# Changing a nanobody against an ABM domain-containing protein

The target is an ABM domain-containing protein from a Chloroflexia bacterium: MAVAFVRDIPGVAPEVYDAIVAQMGLDEEPPVGLIVHAAGSFGENTWREIEVWDSREAWETFYRDRIVPAVVRVLVESVLDGPPPPEPEYMDVHDLIQ

The starting nanobody, numbered sequentially along its chain, is: QVQLQESGGGLVQAGGSLRLSCTASGRIDSDYDIGWFRQAPGKDREFVAAIRLSSGSTDNAGSVKGRFTISRDNAKNTVYLQMNSLKPEDTAVYYCAAWRVGSDNLPRLTFYWGQGTQVTVSS

The two are predicted to dock like this:
Amino acid sequence: MAVAFVRDIPGVAPEVYDAIVAQMGLDEEPPVGLIVHAAGSFGENTWREIEVWDSREAWETFYRDRIVPAVVRVLVESVLDGPPPPEPEYMDVHDLIQ
Amino acid sequence: QVQLQESGGGLVQAGGSLRLSCTASGRIDSDYDIGWFRQAPGKDREFVAAIRLSSGSTDNAGSVKGRFTISRDNAKNTVYLQMNSLKPEDTAVYYCAAWRVGSDNLPRLTFYWGQGTQVTVSS
Repeated sequence: MAVAFVRDIPGVAPEVYDAIVAQMGLDEEPPVGLIVHAAGSFGENTWREIEVWDSREAWETFYRDRIVPAVVRVLVESVLDGPPPPEPEYMDVHDLIQ
Repeated sequence: QVQLQESGGGLVQAGGSLRLSCTASGRIDSDYDIGWFRQAPGKDREFVAAIRLSSGSTDNAGSVKGRFTISRDNAKNTVYLQMNSLKPEDTAVYYCAAWRVGSDNLPRLTFYWGQGTQVTVSS
């Protein structure tokens, strides 16, 4: 079952997001199971990501295998010292129109 | 709730080898990565190597690839960094770190750090 959710990440600047993405090598190894990814500044100090994936497992695998190592390699203060974001609220996708 | 203790630092001549150890205690399980970072004087702390406890998979920074090897002791909560072909530019304080890689509750990482161990490579 496809899933959708929002990630709100306090204190992440666009430049930090871009540096993390650069560590992932997405051109050579595209994300498996990604349907929609949209990311941008939200409010005054929040980076918002909107995610739709083929399954919760596909997202969790990409997070563990691709996102975490990229974050570790960039290792900036805003990643280390912000408040923990809330747990994602996953939504089962009943209808997807593209 | 994770404590890390580094050991094995010291003074070594260029071309030499050194093995760092990191012993973890507290609530550490297979949902963690353990790794090494280093900080040279006047520079930012940088990634060196990591091992994923769930799989044993390793990752190394490009600057140390082929020279440094991260490994673990399955009988103990100890992670090693074998540093071969050491160069003066490897001189730094080396920090052990651990972070949890849970998918459901960790959209950002919390790092536990050791106190660091000095490595000095003389020419």

Every structure and outcome here is a computed prediction rather than a laboratory measurement.

## Trial 1: D33T

The starting design is the first reference, the best binder so far. D33T changes its CDR1 residue Asp33, which grazes target Val68. From what the model says, this likely diminishes binding. The variant cannot be placed reliably, and so faint an original contact does not explain the loss.

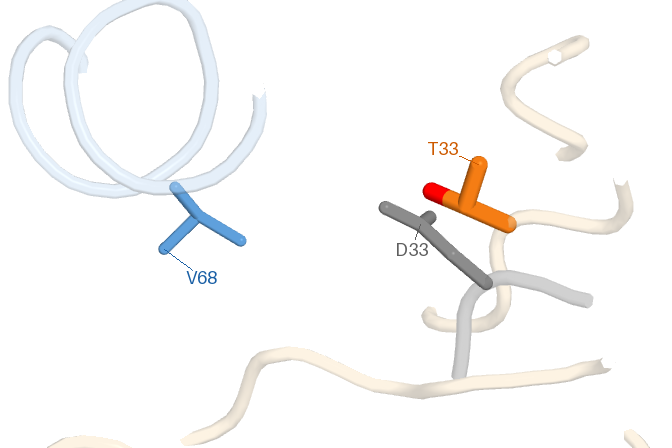
D33T near target Val68, with the old side chain gray, the new one orange and target residues blue. The close-ups each come from a single predicted structure, whose polar contacts are dashed; the description keeps to bonds found in a majority of the models.

## Trial 2: R52N

In CDR2, Arg52 lies against target Arg64, hydrogen-bonds to its backbone and forms a salt bridge with target Asp65. The binder with R52N is predicted to underperform the reference by far. No dependable complex emerges, leaving it unclear whether the lost contacts or asparagine itself is responsible.

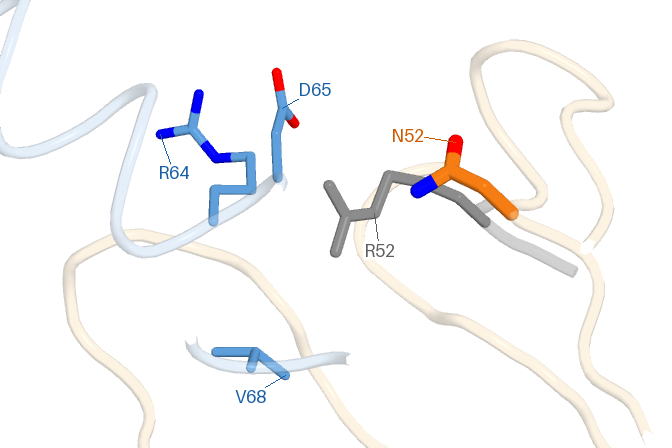
R52N with target Arg64, Asp65 and Val68.

## Trial 3: D104G

Asp104 in CDR3 forms a salt bridge with target Arg56 but sits near the like-charged target Glu60. The D104G variant is about the same as the reference in predicted binding and is not kept. Glycine only brushes target Arg7, Trp59, Tyr63 and Pro88. Removing an attraction and a repulsion together may cancel out.

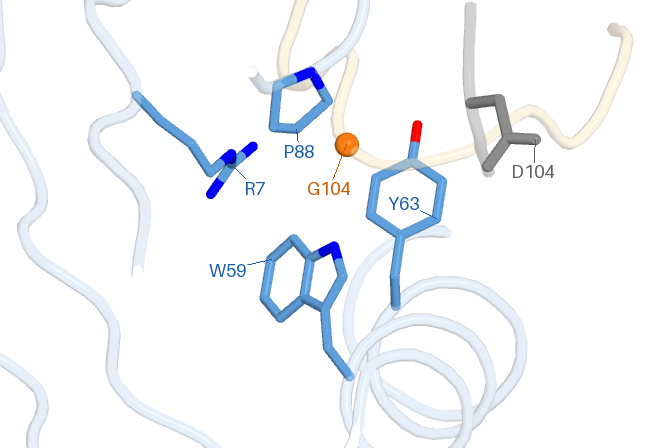
D104G with target Arg7, Trp59, Tyr63 and Pro88, the old binder overlaid on the new pose.

## Trial 4: D104E, L106K, F111R

These CDR3 changes replace Asp104, paired with target Arg56; Leu106, whose backbone hydrogen-bonds to target Tyr63; and Phe111, resting on target Val72 and Leu80. Predicted binding suffers badly. The model finds no convincing arrangement. Charged arginine plausibly suits that hydrophobic patch poorly, though its effect is not isolated.

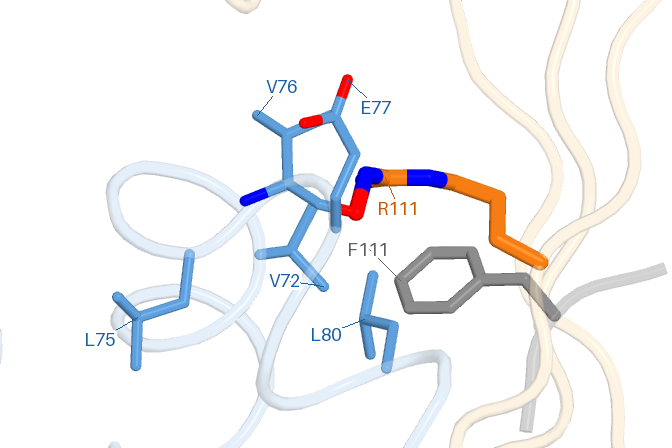
F111R with target Val72, Leu75 and Leu80.

## Trial 5: R52K, R108K, L109I

Binder Arg52 engages target Arg64 and Asp65. In CDR3, Arg108 skims several target residues, including Pro84, and Leu109 meets target Val68 and Val71. Where these conservative changes are made, predicted affinity slips.

Lys52 only grazes target Arg64 and Pro69, Lys108 settles against target Pro84, and Ile109 retains both valines. Binder Ser103 loses target Glu60. All charges are preserved, so side-chain shape or hydrogen bonding probably matters.

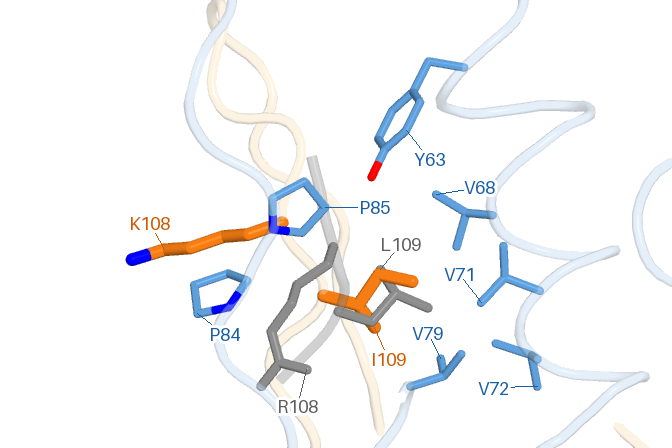
R108K and L109I with target Val68, Val71 and Pro84.

## Trial 6: D59E, V101D, R108P

Asp59 in CDR2 forms a salt bridge with target Arg73. In CDR3, Val101 contacts target Arg64 and Val68, while Arg108 skims the surface around target Pro84. The model suggests these changes greatly diminish binding. No reliable pose results. Aspartate may be costly beside a valine, and proline may distort CDR3.

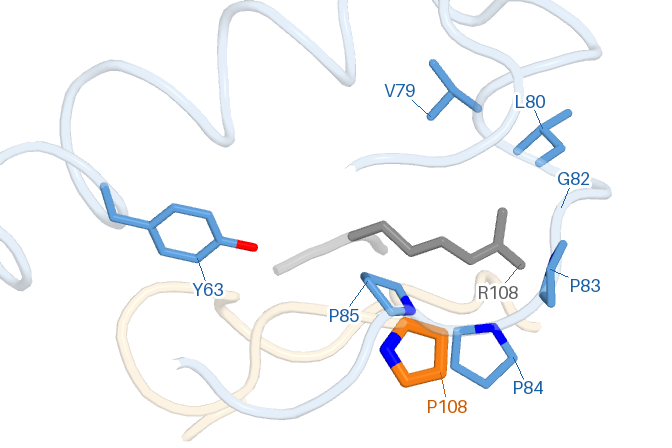
R108P with target Tyr63, Pro84 and Pro85, the variant overlaid on the earlier pose.

## Trial 7: P107N

Pro107 in CDR3 rests against Pro85 in a target loop. The binder with P107N is predicted to outbind the reference, and replaces it.

The pose shifts. Asn107 keeps the Pro85 contact and hydrogen-bonds to target Arg7 and the backbone of target Pro86. Binder Asn105 gains a hydrogen bond to the Pro85 backbone, binder Asp59 and Val101 press against target Arg73 and Tyr63 respectively, and binder Ser103 loses target Glu60. Unlike proline, asparagine can donate hydrogen bonds and lets the backbone adjust, which probably helps it engage this loop.

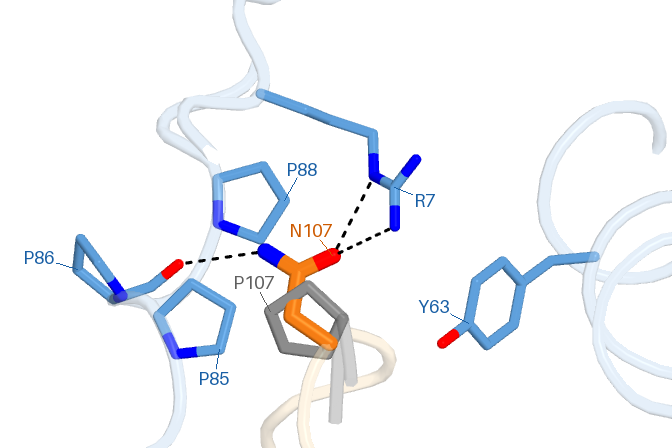
P107N with target Arg7, Pro85 and Pro86.

## Trial 8: R108L

Binder Arg108 now lies against target Pro84. The R108L variant is predicted to be a much weaker binder than the reference. Leucine finds no lasting contact, the pose shifts, and the contacts just gained by binder Asp59, Val101 and Asn105 disappear. Arginine's long side chain may help position CDR3.

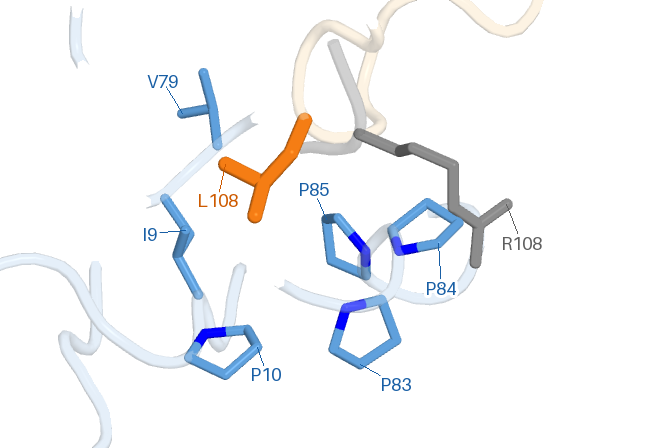
R108L with target Pro83, Pro84 and Pro85, the old binder overlaid on the new pose.

## Trial 9: R52E

R52E reverses the charge of binder Arg52, which bonds to target Asp65 and the backbone of target Arg64. Modelled binding suffers severely. There is no trustworthy structure, but repulsion between glutamate and Asp65 is a plausible contributor.

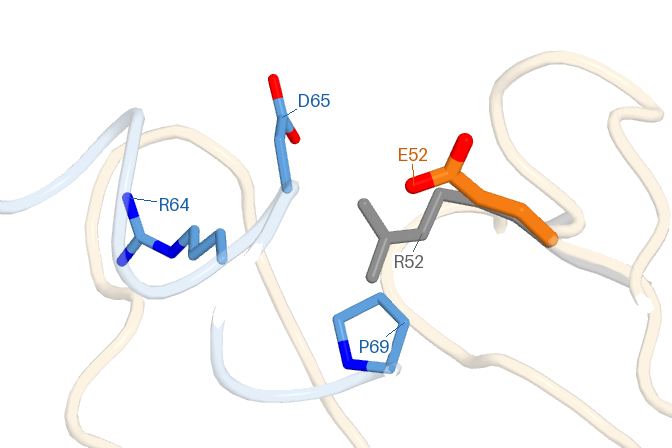
R52E with target Arg64, Asp65 and Pro69, the variant overlaid on the earlier pose.

## Trial 10: W99Y, N107Y, T110V

In CDR3, Trp99 touches target Val72, Asn107 engages target Arg7, Pro85 and Pro86, and Thr110 has no stable partner. With these changes, predicted affinity climbs, and the variant becomes the reference.

Tyr107 hydrogen-bonds to target Trp59 and Tyr90 and nestles among target Trp59, Tyr63, Pro85, Glu87 and Pro88. Tyr99 keeps Val72, while Val110 remains unengaged. Target Tyr63 loses its contact with binder Val101 and its hydrogen bond to binder Leu106. A ring with a polar tip seems well suited to the aromatic, proline-rich pocket, although the three changes share the credit.

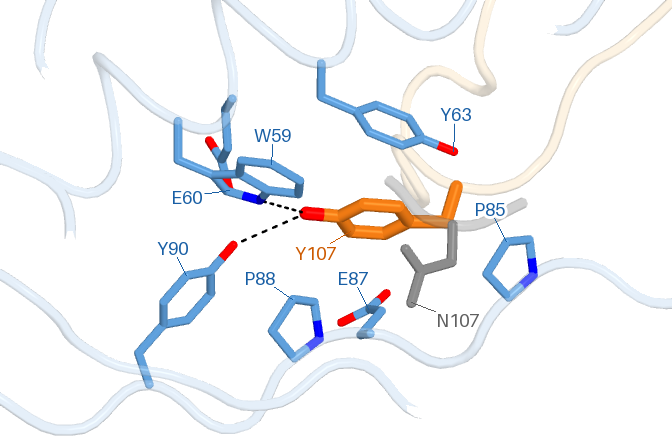
N107Y with target Trp59, Tyr63, Pro85, Pro88 and Tyr90.

## Trial 11: D31Q, Y107I, F111V

Asp31 in CDR1 has no lasting contact, binder Tyr107 fills the pocket beside target Trp59, and binder Phe111 touches target Leu80. According to the model, these changes likely diminish binding greatly. The variant has no reliable placement. Exchanging two rings for smaller, branched side chains probably sacrifices packing as well as tyrosine's hydrogen bonds.

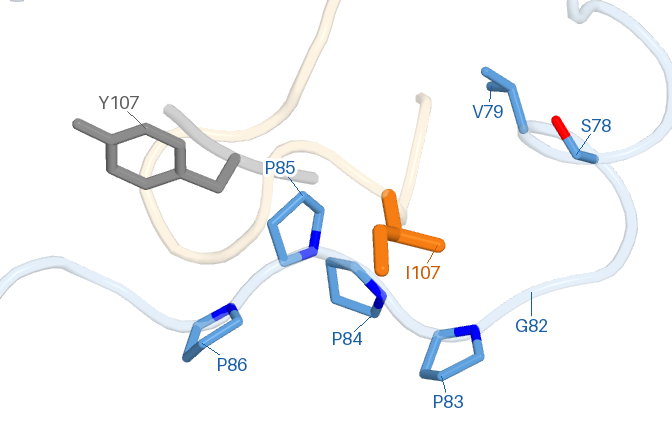
Y107I with target Val79, Pro84 and Pro85, the variant overlaid on the earlier pose.

## Trial 12: L106F

Binder Leu106 lies against Glu60 and Tyr63 on a target helix. The binder with L106F roughly matches the reference in predicted binding and is not kept. Phenylalanine touches the same residues, suggesting that extra bulk fits but adds little.

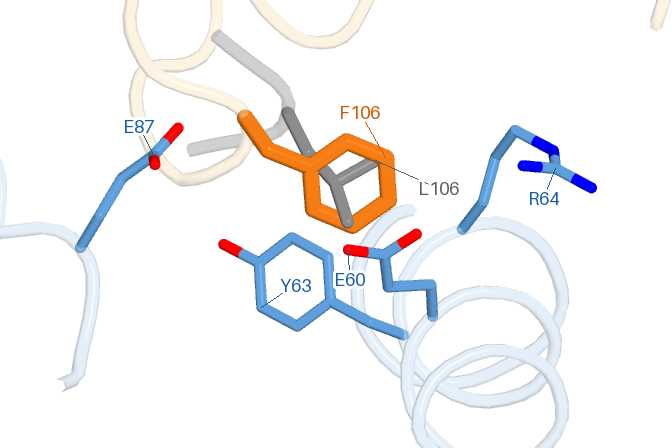
L106F with target Glu60 and Tyr63.

## Trial 13: R52F, L109M, F111Y

Binder Arg52 bonds to target Arg64 and Asp65, Leu109 grazes target Val68 and Val72, and Phe111 meets target Leu80. This variant is expected to be a weaker binder than the reference.

Binder Phe52, Met109 and Tyr111 rest on target Pro69, Val68 and Leu80 respectively, and binder Leu106 gains target Arg64. Packing replaces polar bonds, but the contacts do not reveal which change is costly.

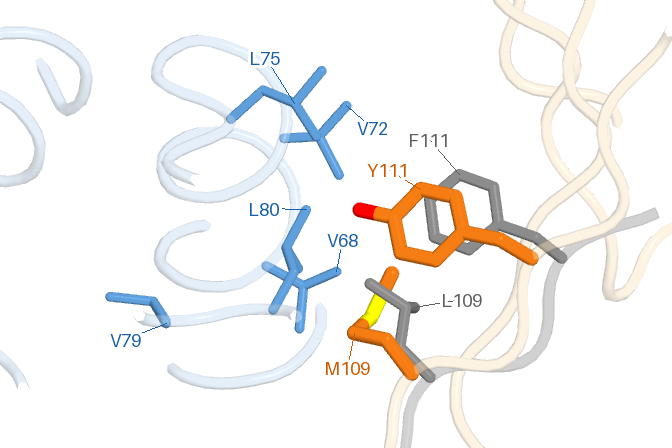
L109M and F111Y with target Val68, Val72 and Leu80.

## Trial 14: Y99V, Y107F, L109P

In CDR3, Tyr99 touches target Val72, Tyr107 hydrogen-bonds to target Trp59 and Tyr90, and Leu109 brushes target Val68 and Val72. With all three changed, computed binding suffers heavily.

Val99 retains Val72, Phe107 keeps most of the pocket packing but neither hydrogen bond, and Pro109 makes no lasting contact. Binder Leu106 gains target Arg64, while binder Asn60 loses its backbone bond to target Arg73. The missing hydroxyl, smaller valine and rigid proline could each contribute.

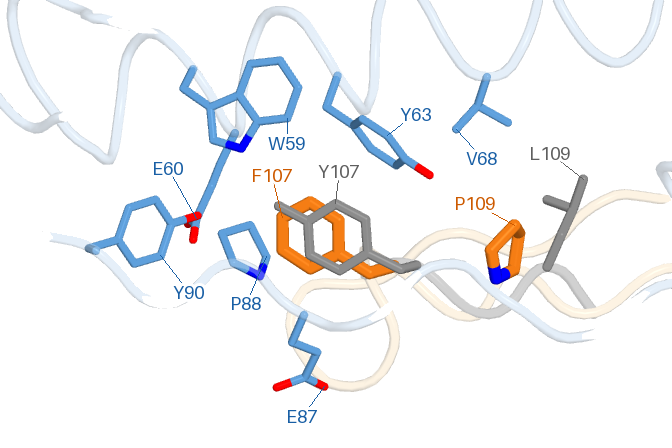
Y107F and L109P with target Trp59, Tyr63, Val68 and Tyr90.

## Trial 15: S30N, D59E, Y107L

Ser30 in CDR1 has no stable partner, binder Asp59 pairs with target Arg73, and binder Tyr107 occupies its pocket. Where these changes are made, predicted affinity falls sharply.

The pose shifts, Leu107 merely grazes target Arg7 and Tyr63, and binder Leu106 loses Tyr63. Asn30 stays unengaged, and Glu59 keeps the salt bridge without the accompanying packing. The vacated pocket is a likely cause.

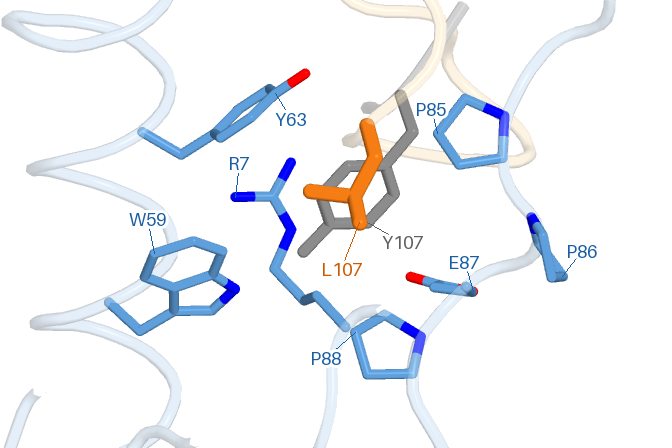
Y107L with target Arg7, Trp59 and Tyr63.

## Trial 16: D31W, L106H, Y107L

Binder Asp31 is unengaged, Leu106 touches target Glu60 and Tyr63, and Tyr107 reaches target Trp59 and Tyr90. From what the model says, these changes likely diminish binding a great deal. The pose shifts, and none of the new residues holds a contact. CDR3 appears to lose two neighboring anchors.

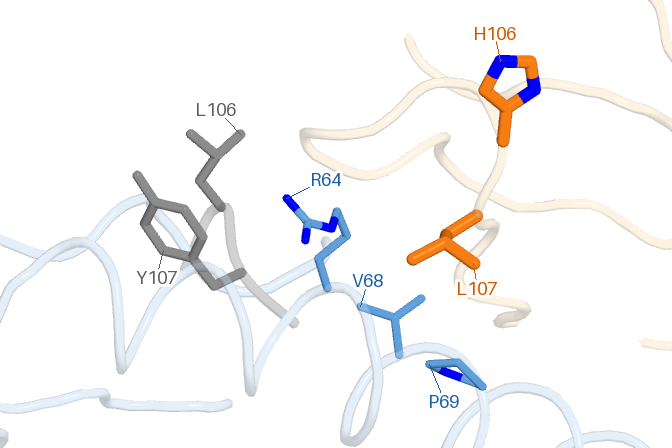
Y107L and L106H with target Arg64, Val68 and Pro69, the old binder overlaid on the new pose.

## Trial 17: Y107D, L109Q, F111M

Binder Tyr107 fills the pocket, Leu109 skims target Val68 and Val72, and Phe111 meets target Leu80. The binder with these changes is predicted to fall far short of the reference. Its placement is uncertain. Aspartate may be repelled by target Glu87, and polar glutamine probably suits the valines poorly.

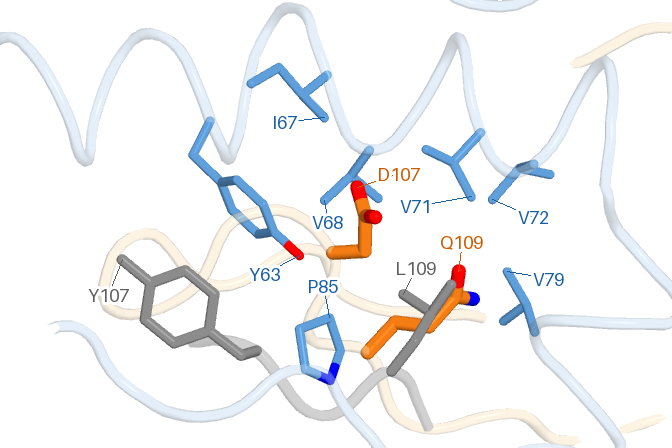
Y107D and L109Q with target Tyr63, Val68, Val72 and Pro85, the variant overlaid on the earlier pose.

## Trial 18: Y99I

Binder Tyr99 rests on target Val72. The Y99I variant is modelled as a weaker binder than the reference. Isoleucine still touches Val72. Binder Arg52 and Leu109 gain packing against target Arg64 and Val71 respectively, while binder Leu106 loses target Tyr63. An aromatic ring may support CDR3's shape better than a branched side chain.

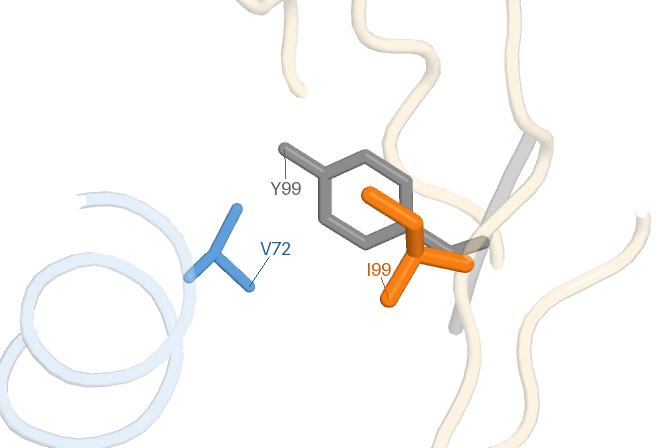
Y99I with target Val72.

## Trial 19: D31S, R52S, G102S

Asp31 in CDR1 and Gly102 in CDR3 have no stable partners, while binder Arg52 bonds to target Arg64 and Asp65. With serine at all three positions, predicted binding improves, and the variant becomes the reference.

No serine makes a lasting target contact, though binder Leu106 gains target Arg64. That contact also appears in variants that fare worse, so the contacts do not explain the gain. Arg52's salt bridge seems dispensable in this setting.

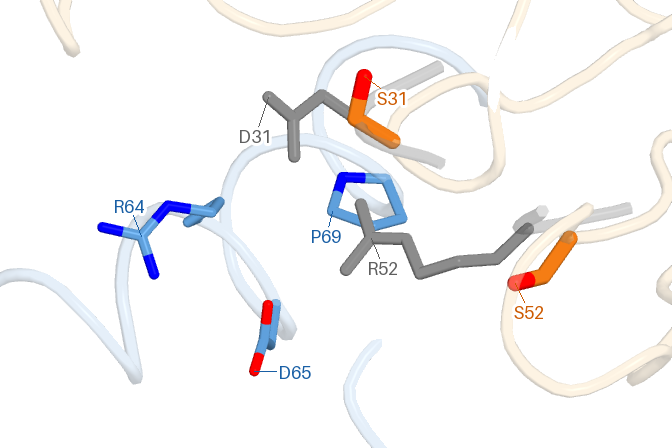
R52S and D31S with target Arg64, Asp65 and Pro69.

## The final design

The best design overall comes from trial 19: QVQLQESGGGLVQAGGSLRLSCTASGRIDSSYDIGWFRQAPGKDREFVAAISLSSGSTDNAGSVKGRFTISRDNAKNTVYLQMNSLKPEDTAVYYCAAYRVSSDNLYRLVFYWGQGTQVTVSS

It carries D31S, R52S, W99Y, G102S, P107Y and T110V. It is predicted to bind far better than the starting nanobody, with a confidently modelled interface.

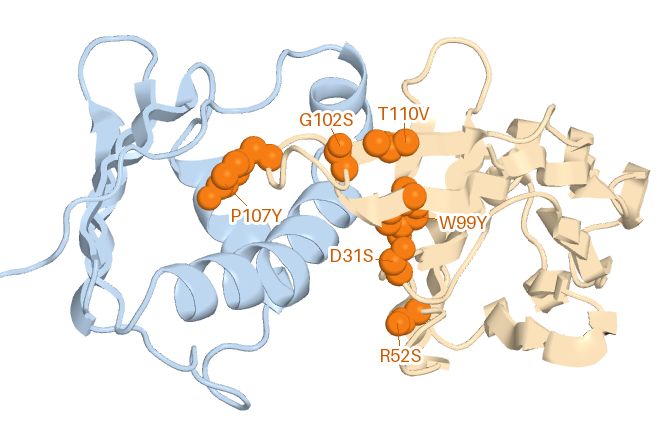
The final complex, with the target pale blue, the binder pale orange and side chains that differ from the start as orange spheres.

## What this target wants from a binder

The predictions favor an interface led by CDR3. Tyrosine is preferred at binder position 107, with its ring among target Tyr63, Pro85, Glu87 and Pro88 and hydrogen bonds to target Trp59 and Tyr90. Beside it, they favor leucine or phenylalanine at 106 and arginine at 108.

The target's helical patch of Val68, Val72, Val76, Val79 and Leu80 suits hydrophobic partners: binder Tyr99, Val101, Leu109 and Phe111, plus the untested framework residues Phe37 and Trp113. Binder Asp59 supplies a salt bridge to target Arg73. Binder position 52 accepts arginine, or serine alongside Ser31 and Ser102.

The predictions disfavor asparagine or glutamate at binder position 52, threonine at 33, isoleucine at 99 and leucine at 108. With less certainty, because these changes come in combinations, they also disfavor replacing Tyr107, putting charges against the hydrophobic patch and introducing proline at 108 or 109.